# Swaps in a minibinder against deoxyuridine 5'-triphosphate nucleotidohydrolase

The target is deoxyuridine 5'-triphosphate nucleotidohydrolase.

Target sequence: METLRVRVRRGVEASDLPLPEPASEHASGADLRSSEAGILQPGEIRAFGTGLSVEIPPGYEFQVRPRSGLALKSGVTVLNTPGTIDADYRGEIRVILYNASRVPFEVRRGDRVAQLVLAPVVRALWDEAECLEETSRQEGGFGSTGVR

Starting binder: GHNKDISLKLSKKQFEKQNADMDEFEKLAEKYGDDEATKIMLGEEKYKEFKKYFGKYDVKQMMIVYIVFANLGFKSAKEIYNFFQ

In silico complex, binder last:
């Protein structure tokens, strides 16, 4: 697994919280903790601060993704996409939680509420052509017949 | 997400409809895949706009976001995208 150094600023509200740690030994993502407490009612969407700001190297972004264990146990999920964290963003990372269950969910300060994933960003440079090379029996149906 | 304070809540009616929309998406996605299910549910015009604003993101996750926010009264992918900045 490749690693990349990312500068991080920790605000006073998170000064006693650990920086994000790998979710497991081989995980690509790190558990992201809430710097705020609150109760998330059924059907409620709310942003929680983390007290963290980052300096992402060009060519990369951070994604805020659900933790699988949290979603399975509580019916609470993360709605941050499309709000990925671009390389030029210096503001606080916030986690947008949605309670899809029928019971209130308590967020405590320091709870791990999301997964933070560093991912490369690839852009297409279009090379317009009048026609494209035909493939033999292009099996990739709509790209991918029967792939699910 | 770099958004400021956000606090929204689906009414009971909106929540039940959101659940139904999620179930429909899941059924269609299982049969046709996430992208085609999205196109079926949104129709051609809204699907084109969906891809314009959300095309670089995972389509399943974006459809989840779309369903939630549409049931909150958001009218378009553009409106939802602008809400997140």
């Amino acid at each position: 697994m490749e690693t990349l150094r990312v500068r991080v600023r920790r605000g006073v509200e998170a000064s006693d919280l650990p920086l994000p740690e790998p979710a497991s030994e081989h995980a690509s993502g790190a558990d992201l903790r809430s710097s705020e407490a609150g109760i998330l009612q059924p059907g409620e969407i709310r942003a929680f601060g983390t007290g963290l700001s980052v300096e992402i190297p060009p060519g990369y972004e951070f994604q805020v993704r659900p933790r699988s264990g949290l979603a399975l146990k509580s019916g609470v999920t993360v709605l941050n996409t499309p709000g990925t964290i671009d390389a030029d963003y210096r503001g606080e990372i916030r986690v947008i939680l949605y309670n899809a269950s029928r019971v209130p969910f308590e967020v405590r300060r320091g709870d791990r509420v999301a997964q933070l994933v560093l991912a490369p960003v690839v852009r297409a440079l279009w090379d317009e052509a009048e026609c494209l090379e035909e493939t033999s029996r292009q099996e990739g149906g709509f790209g991918s017949t029967g792939v699910r | 997400g770099h958004n400021k304070d956000i606090s929204l809540k689906l009414s009971k009616k909106q929540f039940e409809k959101q659940n139904a929309d999620m179930d429909e998406f899941e059924k269609l996605a299982e049969k046709y895949g996430d992208d085609e299910a999205t196109k079926i549910m949104l129709g051609e015009e809204k699907y084109k706009e969906f891809k314009k604003y959300f095309g670089k993101y995972d389509v399943k996750q974006m459809m989840i976001v779309y369903i939630v926010f549409a049931n909150l009264g958001f009218k378009s992918a553009k409106e939802i995208y602008n809400f997140f900045q």

Every structure and binding outcome described here is computed rather than measured.

## Candidate 1: K to E at position 56

Reversing this charge in a binder loop is predicted to be deleterious. K56 has no consistent contact with the target, yet with glutamate the binder cannot be placed reliably. The contacts do not explain why, and the starting sequence remains the working design.

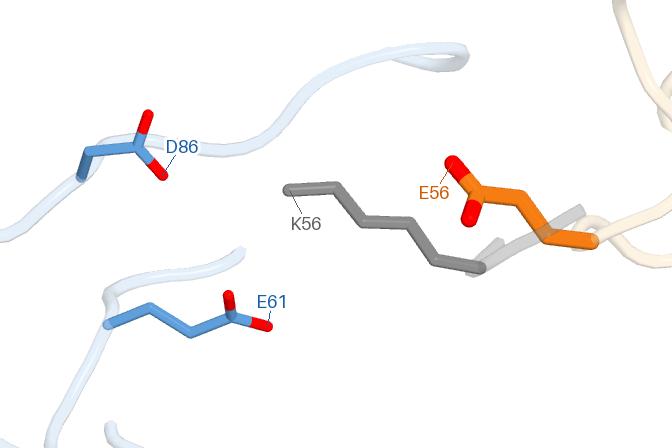
K to E at position 56 with target E61 and D86, showing the old side chain in gray, the new one in orange and target residues in blue. Throughout, dashed lines are the polar contacts of just the one model drawn; the text counts only contacts that most of the models share.

## Candidate 2: D to E at position 5, Y to G at position 81

This pair ranks lower and is dropped. Beforehand, binder loop residue D5 forms a salt bridge with target R94, while Y81 in helix 5 grazes target P82. Afterward, the pose is uncertain. Glycine may destabilize the helix, but the two effects cannot be separated.

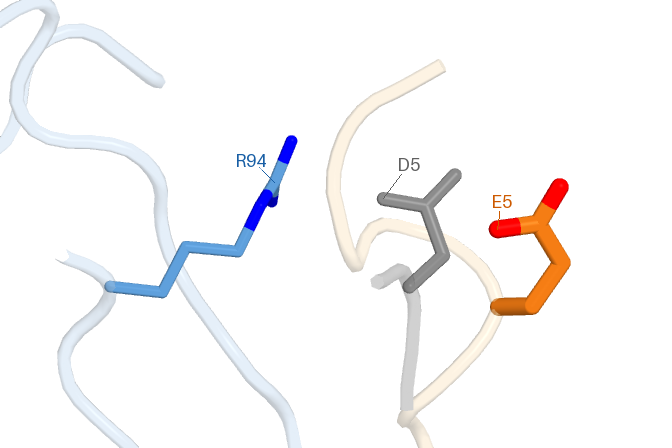
D to E at position 5 with target R94, the variant laid onto the earlier pose.

## Candidate 3: F to Y at position 15, V to H at position 65

Predicted binding is far weaker, so neither swap stays. In the working design, F15 in helix 1 rests against target G43 and A100, and V65 in helix 4 brushes target L79, T81 and P82. The variant has no dependable pose. Both swaps add bulk and polarity, which either site may tolerate poorly.

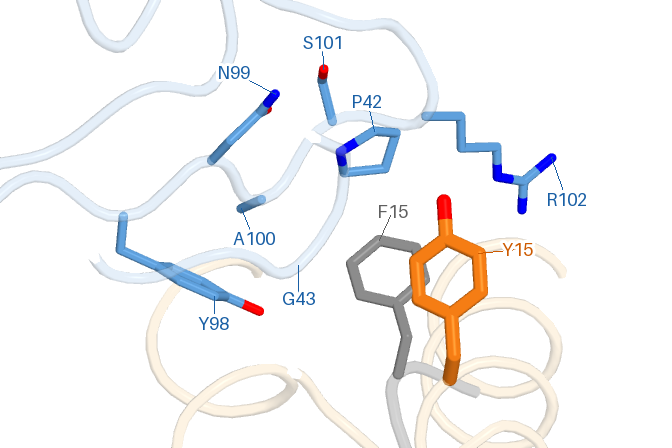
F to Y at position 15 with target P42, G43, A100 and R102.

## Candidate 4: F to Q at position 15, V to K at position 68

The candidate comes out far behind in the prediction and is discarded. It removes the binder's F15 ring and puts a charge where V68, in helix 4, meets target Y98. Giving up hydrophobic packing is a plausible cause, though the new complex is too uncertain to inspect.

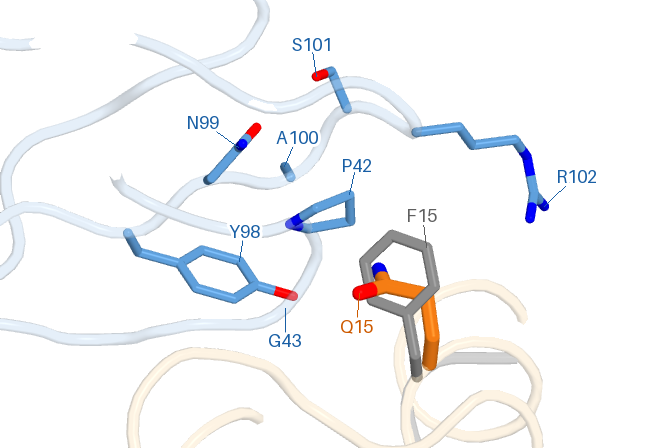
F to Q at position 15, overlaid on the earlier pose, with target G43, Y98 and A100.

## Candidate 5: V to T at position 65

This swap is predicted to be beneficial and enters the working design. Threonine keeps valine's light contact with target L79 and T81, though not P82, and binder V68 gains packing against target I45. Similar in shape to valine but carrying a hydroxyl, threonine may better suit this partly polar patch.

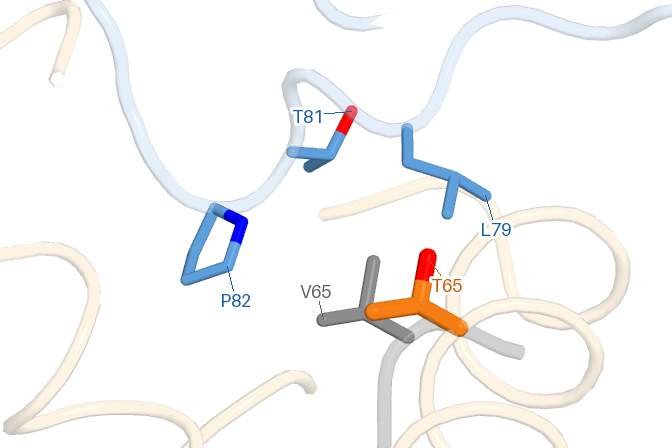
V to T at position 65 with target L79, T81 and P82.

## Candidate 6: M to D at position 62

Aspartate ranks higher and is carried forward. In binder helix 4, methionine lies against target T81 and P82, whereas aspartate hydrogen-bonds to T81. A short hydrogen-bond acceptor seems a better partner for that threonine.

Other contacts shift too. Binder K4 gains a backbone hydrogen bond to target R94, and F15 reaches target R102. Binder Y57 leaves target T81 and P82 for Q63.

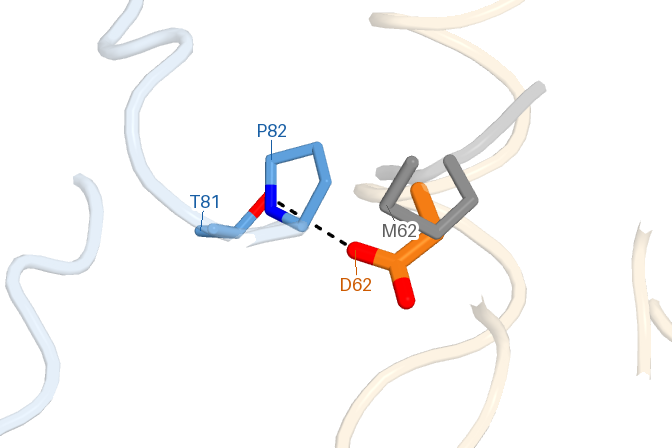
M to D at position 62 with target T81 and P82.

## Candidate 7: D to G at position 5

The swap is predicted to be neutral, so D5 stays. By now this binder residue only skims target R94, and glycine does the same, suggesting that the charge contributes little here. Binder K4 loses its backbone hydrogen bond to R94 without evident cost.

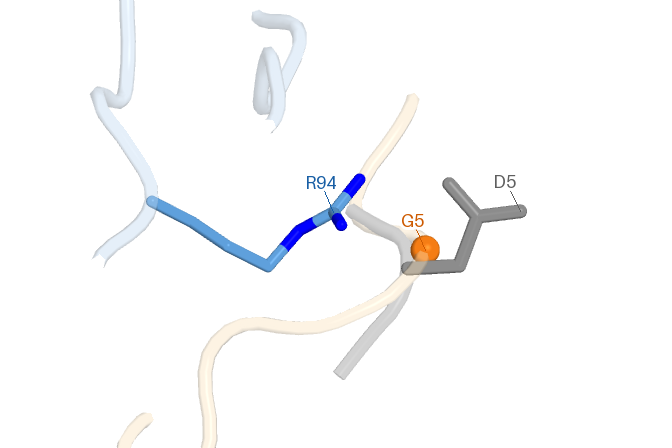
D to G at position 5 with target R94.

## Candidate 8: H to W at position 2, L to V at position 72

Together these give weaker predicted binding and are set aside. Binder loop residue H2 makes only glancing contacts, whereas tryptophan presses against target V64, N80, T84, I85 and Y89 and hydrogen-bonds to the T84 backbone. Position 72, in helix 4, brushes target I45 either way.

Binder I6, L10 and V68 also gain packing, while K4 loses its bond to target R94 and F69 its contact with target I45. The cause of the drop is unclear, but added contacts evidently do not guarantee a higher rank.

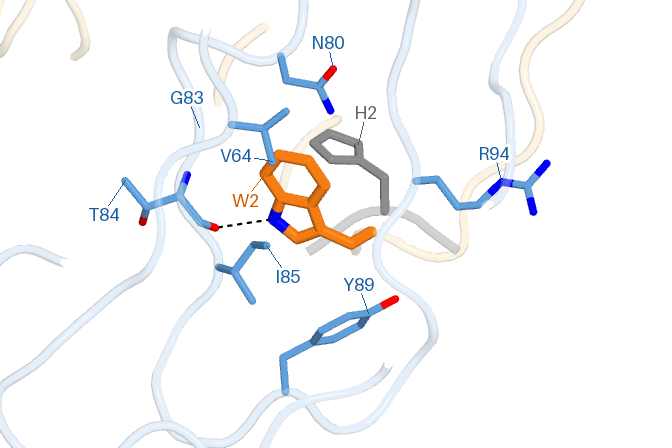
H to W at position 2 with target V64, N80, T84, I85 and Y89.

## Candidate 9: F to L at position 84

Leucine comes out ahead in the prediction and is kept. F84, in binder helix 5, sits firmly against target L79, N80 and I96, while leucine lightly meets L79, T81, P82 and I96. Binder V68 gains contact with target L79, and F69 loses target I45. The smaller side chain may let neighboring residues settle more comfortably.

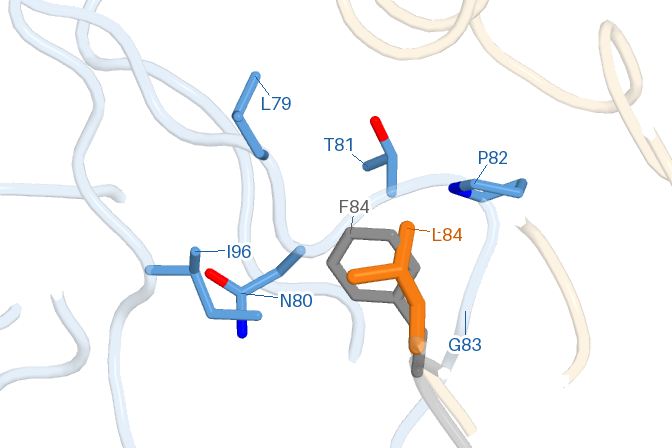
F to L at position 84 with target L79, N80, T81, P82 and I96.

## Candidate 10: H to Y at position 2, D to M at position 62

This combination ranks far lower and is rejected. In the current working design, H2 hydrogen-bonds to target N80 and the T84 backbone, but tyrosine merely grazes target Y89 and R94. Methionine trades the hydrogen bond to target T81 for packing, and binder Q61 loses its bond to target T77. The result fits the earlier preference for D62, although either swap could contribute.

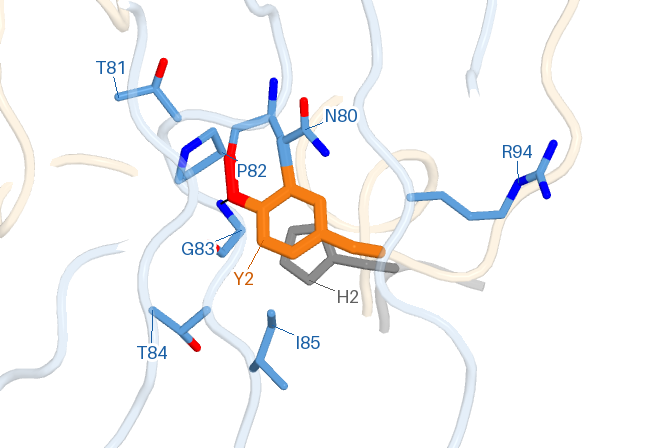
H to Y at position 2 with target N80, T84, I85 and R94.

## Candidate 11: K to S at position 9, L to N at position 10

These swaps are predicted to be strongly deleterious, leaving the working design unchanged. Binder K9, in strand 1, lies against target E44, and the adjoining L10 pairs its backbone with target G43. The variant cannot be positioned with confidence. Backbone bonds need no particular side chain, but the original residues may hold the strand in place to form them.

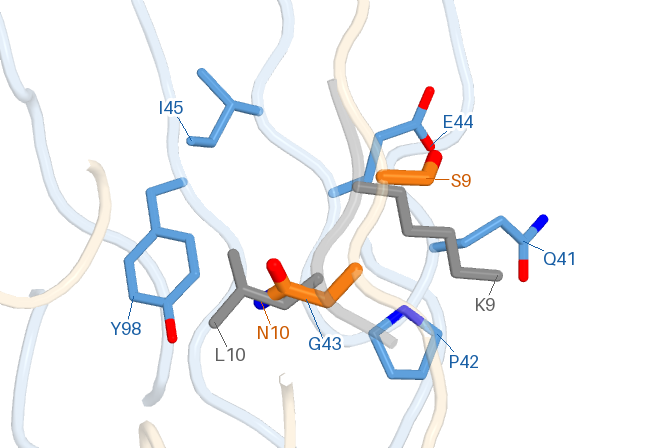
K to S at position 9 and L to N at position 10 with target G43, E44, I45 and Y98.

## Candidate 12: Q to S at position 61

Predicted binding is about the same, and Q61 is retained. From binder helix 4, glutamine contacts target P66 and hydrogen-bonds to T77 and the V78 backbone. Serine keeps only the P66 contact. Those bonds may bring little net benefit, since polar groups must give up water to form them.

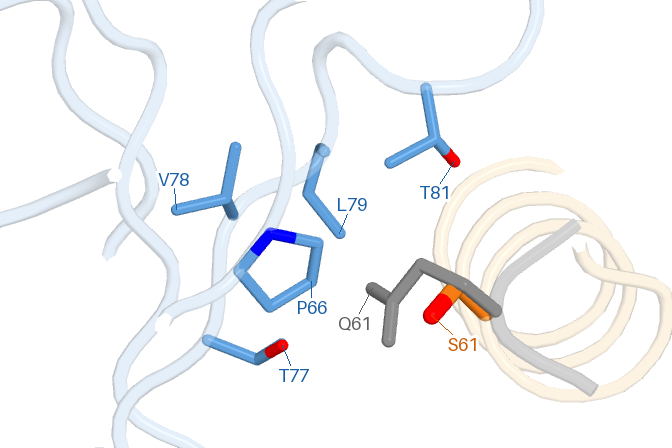
Q to S at position 61 with target P66, T77 and V78.

## Candidate 13: I to L at position 64

Leucine ranks about level and is not adopted. I64, in binder helix 4, skims target T77 and L79, while leucine reaches only T77. Binder V68 also loses its packing against L79. Such a lightly engaged position apparently accepts either isomer.

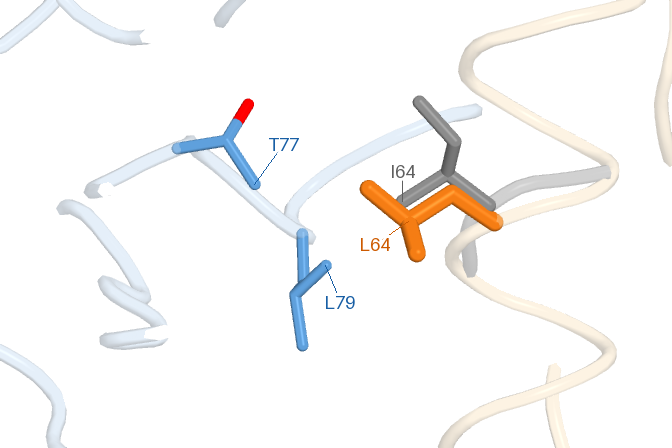
I to L at position 64 with target T77 and L79.

## Candidate 14: N to G at position 3

The prediction is essentially unchanged, so N3 remains. This binder loop residue loses its packing against target Y89 but keeps its backbone hydrogen bond there, and binder H2 gains a backbone pairing with target R94. The main chain may matter more here than the side chain.

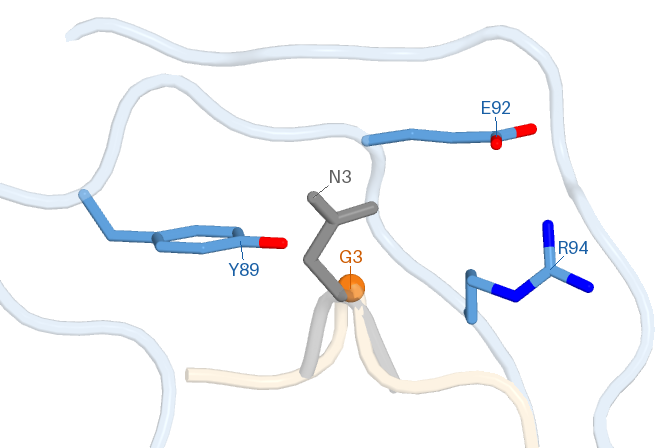
N to G at position 3 with target Y89, E92 and R94.

## Candidate 15: T to F at position 65

Phenylalanine falls far behind in the prediction, and T65 stays. The ring contacts target L79 and T81 more fully than threonine does. However, binder D62 and N3 lose their hydrogen bonds to target T81 and Y89, respectively, and F15 loses target P42. A large residue probably crowds this site, which would also fit the histidine in candidate 3.

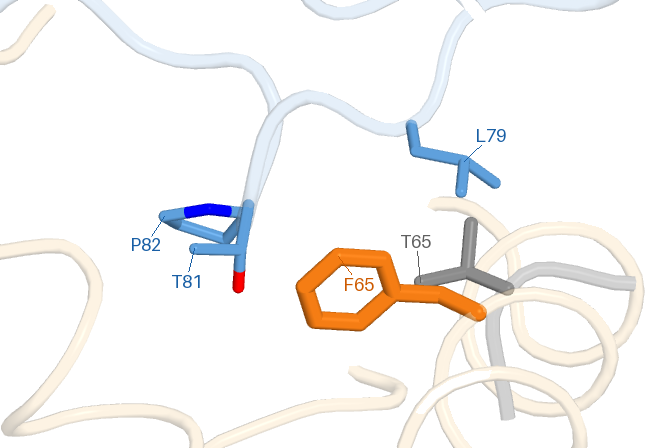
T to F at position 65 with target L79, T81 and P82.

## Candidate 16: F to T at position 15

With threonine, predicted binding is much weaker, so F15 is kept. The binder's ring nestles among target P42, G43, A100 and R102, while threonine makes no lasting contact. Despite some gains elsewhere, binder N3 loses target Y89 and V68 loses target I45. Threonine seems too small and polar to replace the ring.

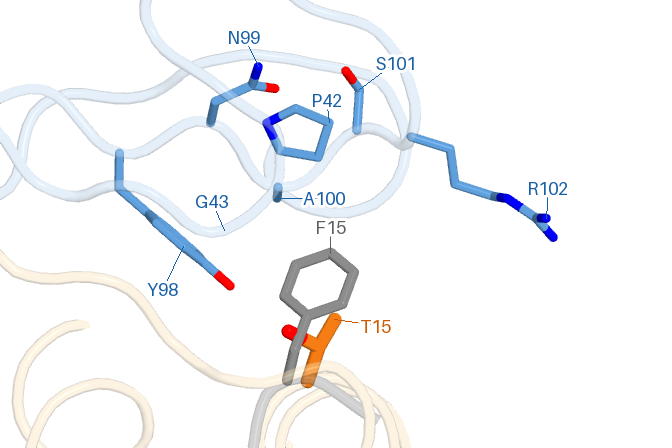
F to T at position 15 with target P42, G43, A100 and R102.

## Candidate 17: S to H at position 7, Q to T at position 18

Predicted binding is stronger, and both swaps join the working design. In binder strand 1, serine only brushes target E44 and I45, whereas histidine hydrogen-bonds to E44 and lies against E44 and R46. In helix 1, threonine gives up glutamine's hydrogen bond to target Y98 and retains only faint contact.

Binder L10 now meets that tyrosine, L72 meets target I45, and Q85 bonds to the target T84 backbone. Histidine's reach and the room left by threonine could both help, but neither swap is tested alone.

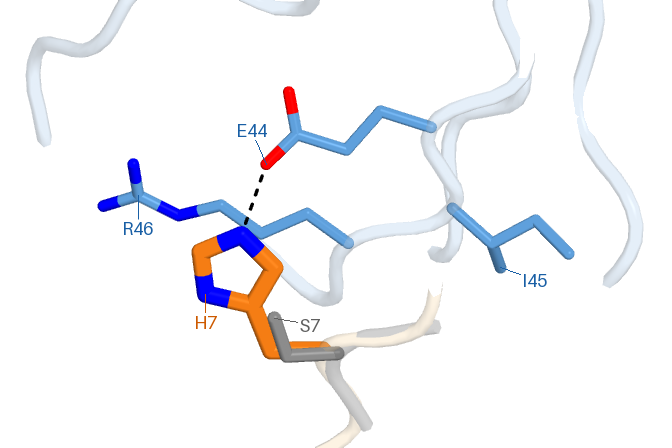
S to H at position 7 with target E44, I45 and R46.

## The final design and what this target wants

Candidate 17 is the best overall, ranking far above the start with a confidently predicted interface. Its retained swaps give H7, T18, D62, T65 and L84.

Final binder: GHNKDIHLKLSKKQFEKTNADMDEFEKLAEKYGDDEATKIMLGEEKYKEFKKYFGKYDVKQDMITYIVFANLGFKSAKEIYNFLQ

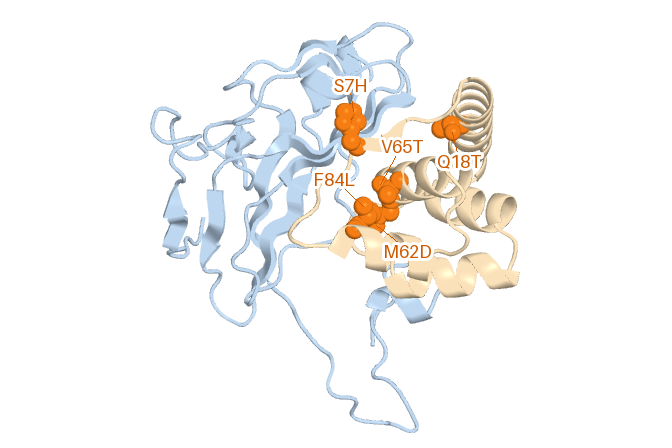
The final complex, with the target in pale blue, the binder in pale orange and side chains that differ from the start as orange spheres.

The predictions favor a binder whose residues 6, 8 and 10 pair their backbones with target A47, I45 and G43, with H7 and K9 alongside target E44. Phenylalanine is preferred at binder position 15, against target P42, G43 and A100, while neighboring E16 forms a salt bridge with target R102.

On helix 4, they favor a short acceptor at position 62 for target T81 and a compact, polar threonine at 65. Hydrophobic V68 covers target I45, L79 and Y98. At binder position 84, leucine is preferred to phenylalanine.

The predictions argue against bulk at binder position 65, a small polar residue at 15 and glutamate at 56. Paired swaps also suggest caution with tryptophan or tyrosine at 2, a charge at 68, and replacing K9 and L10 together. Positions 3, 5, 61 and 64 each tolerate the single swap tried.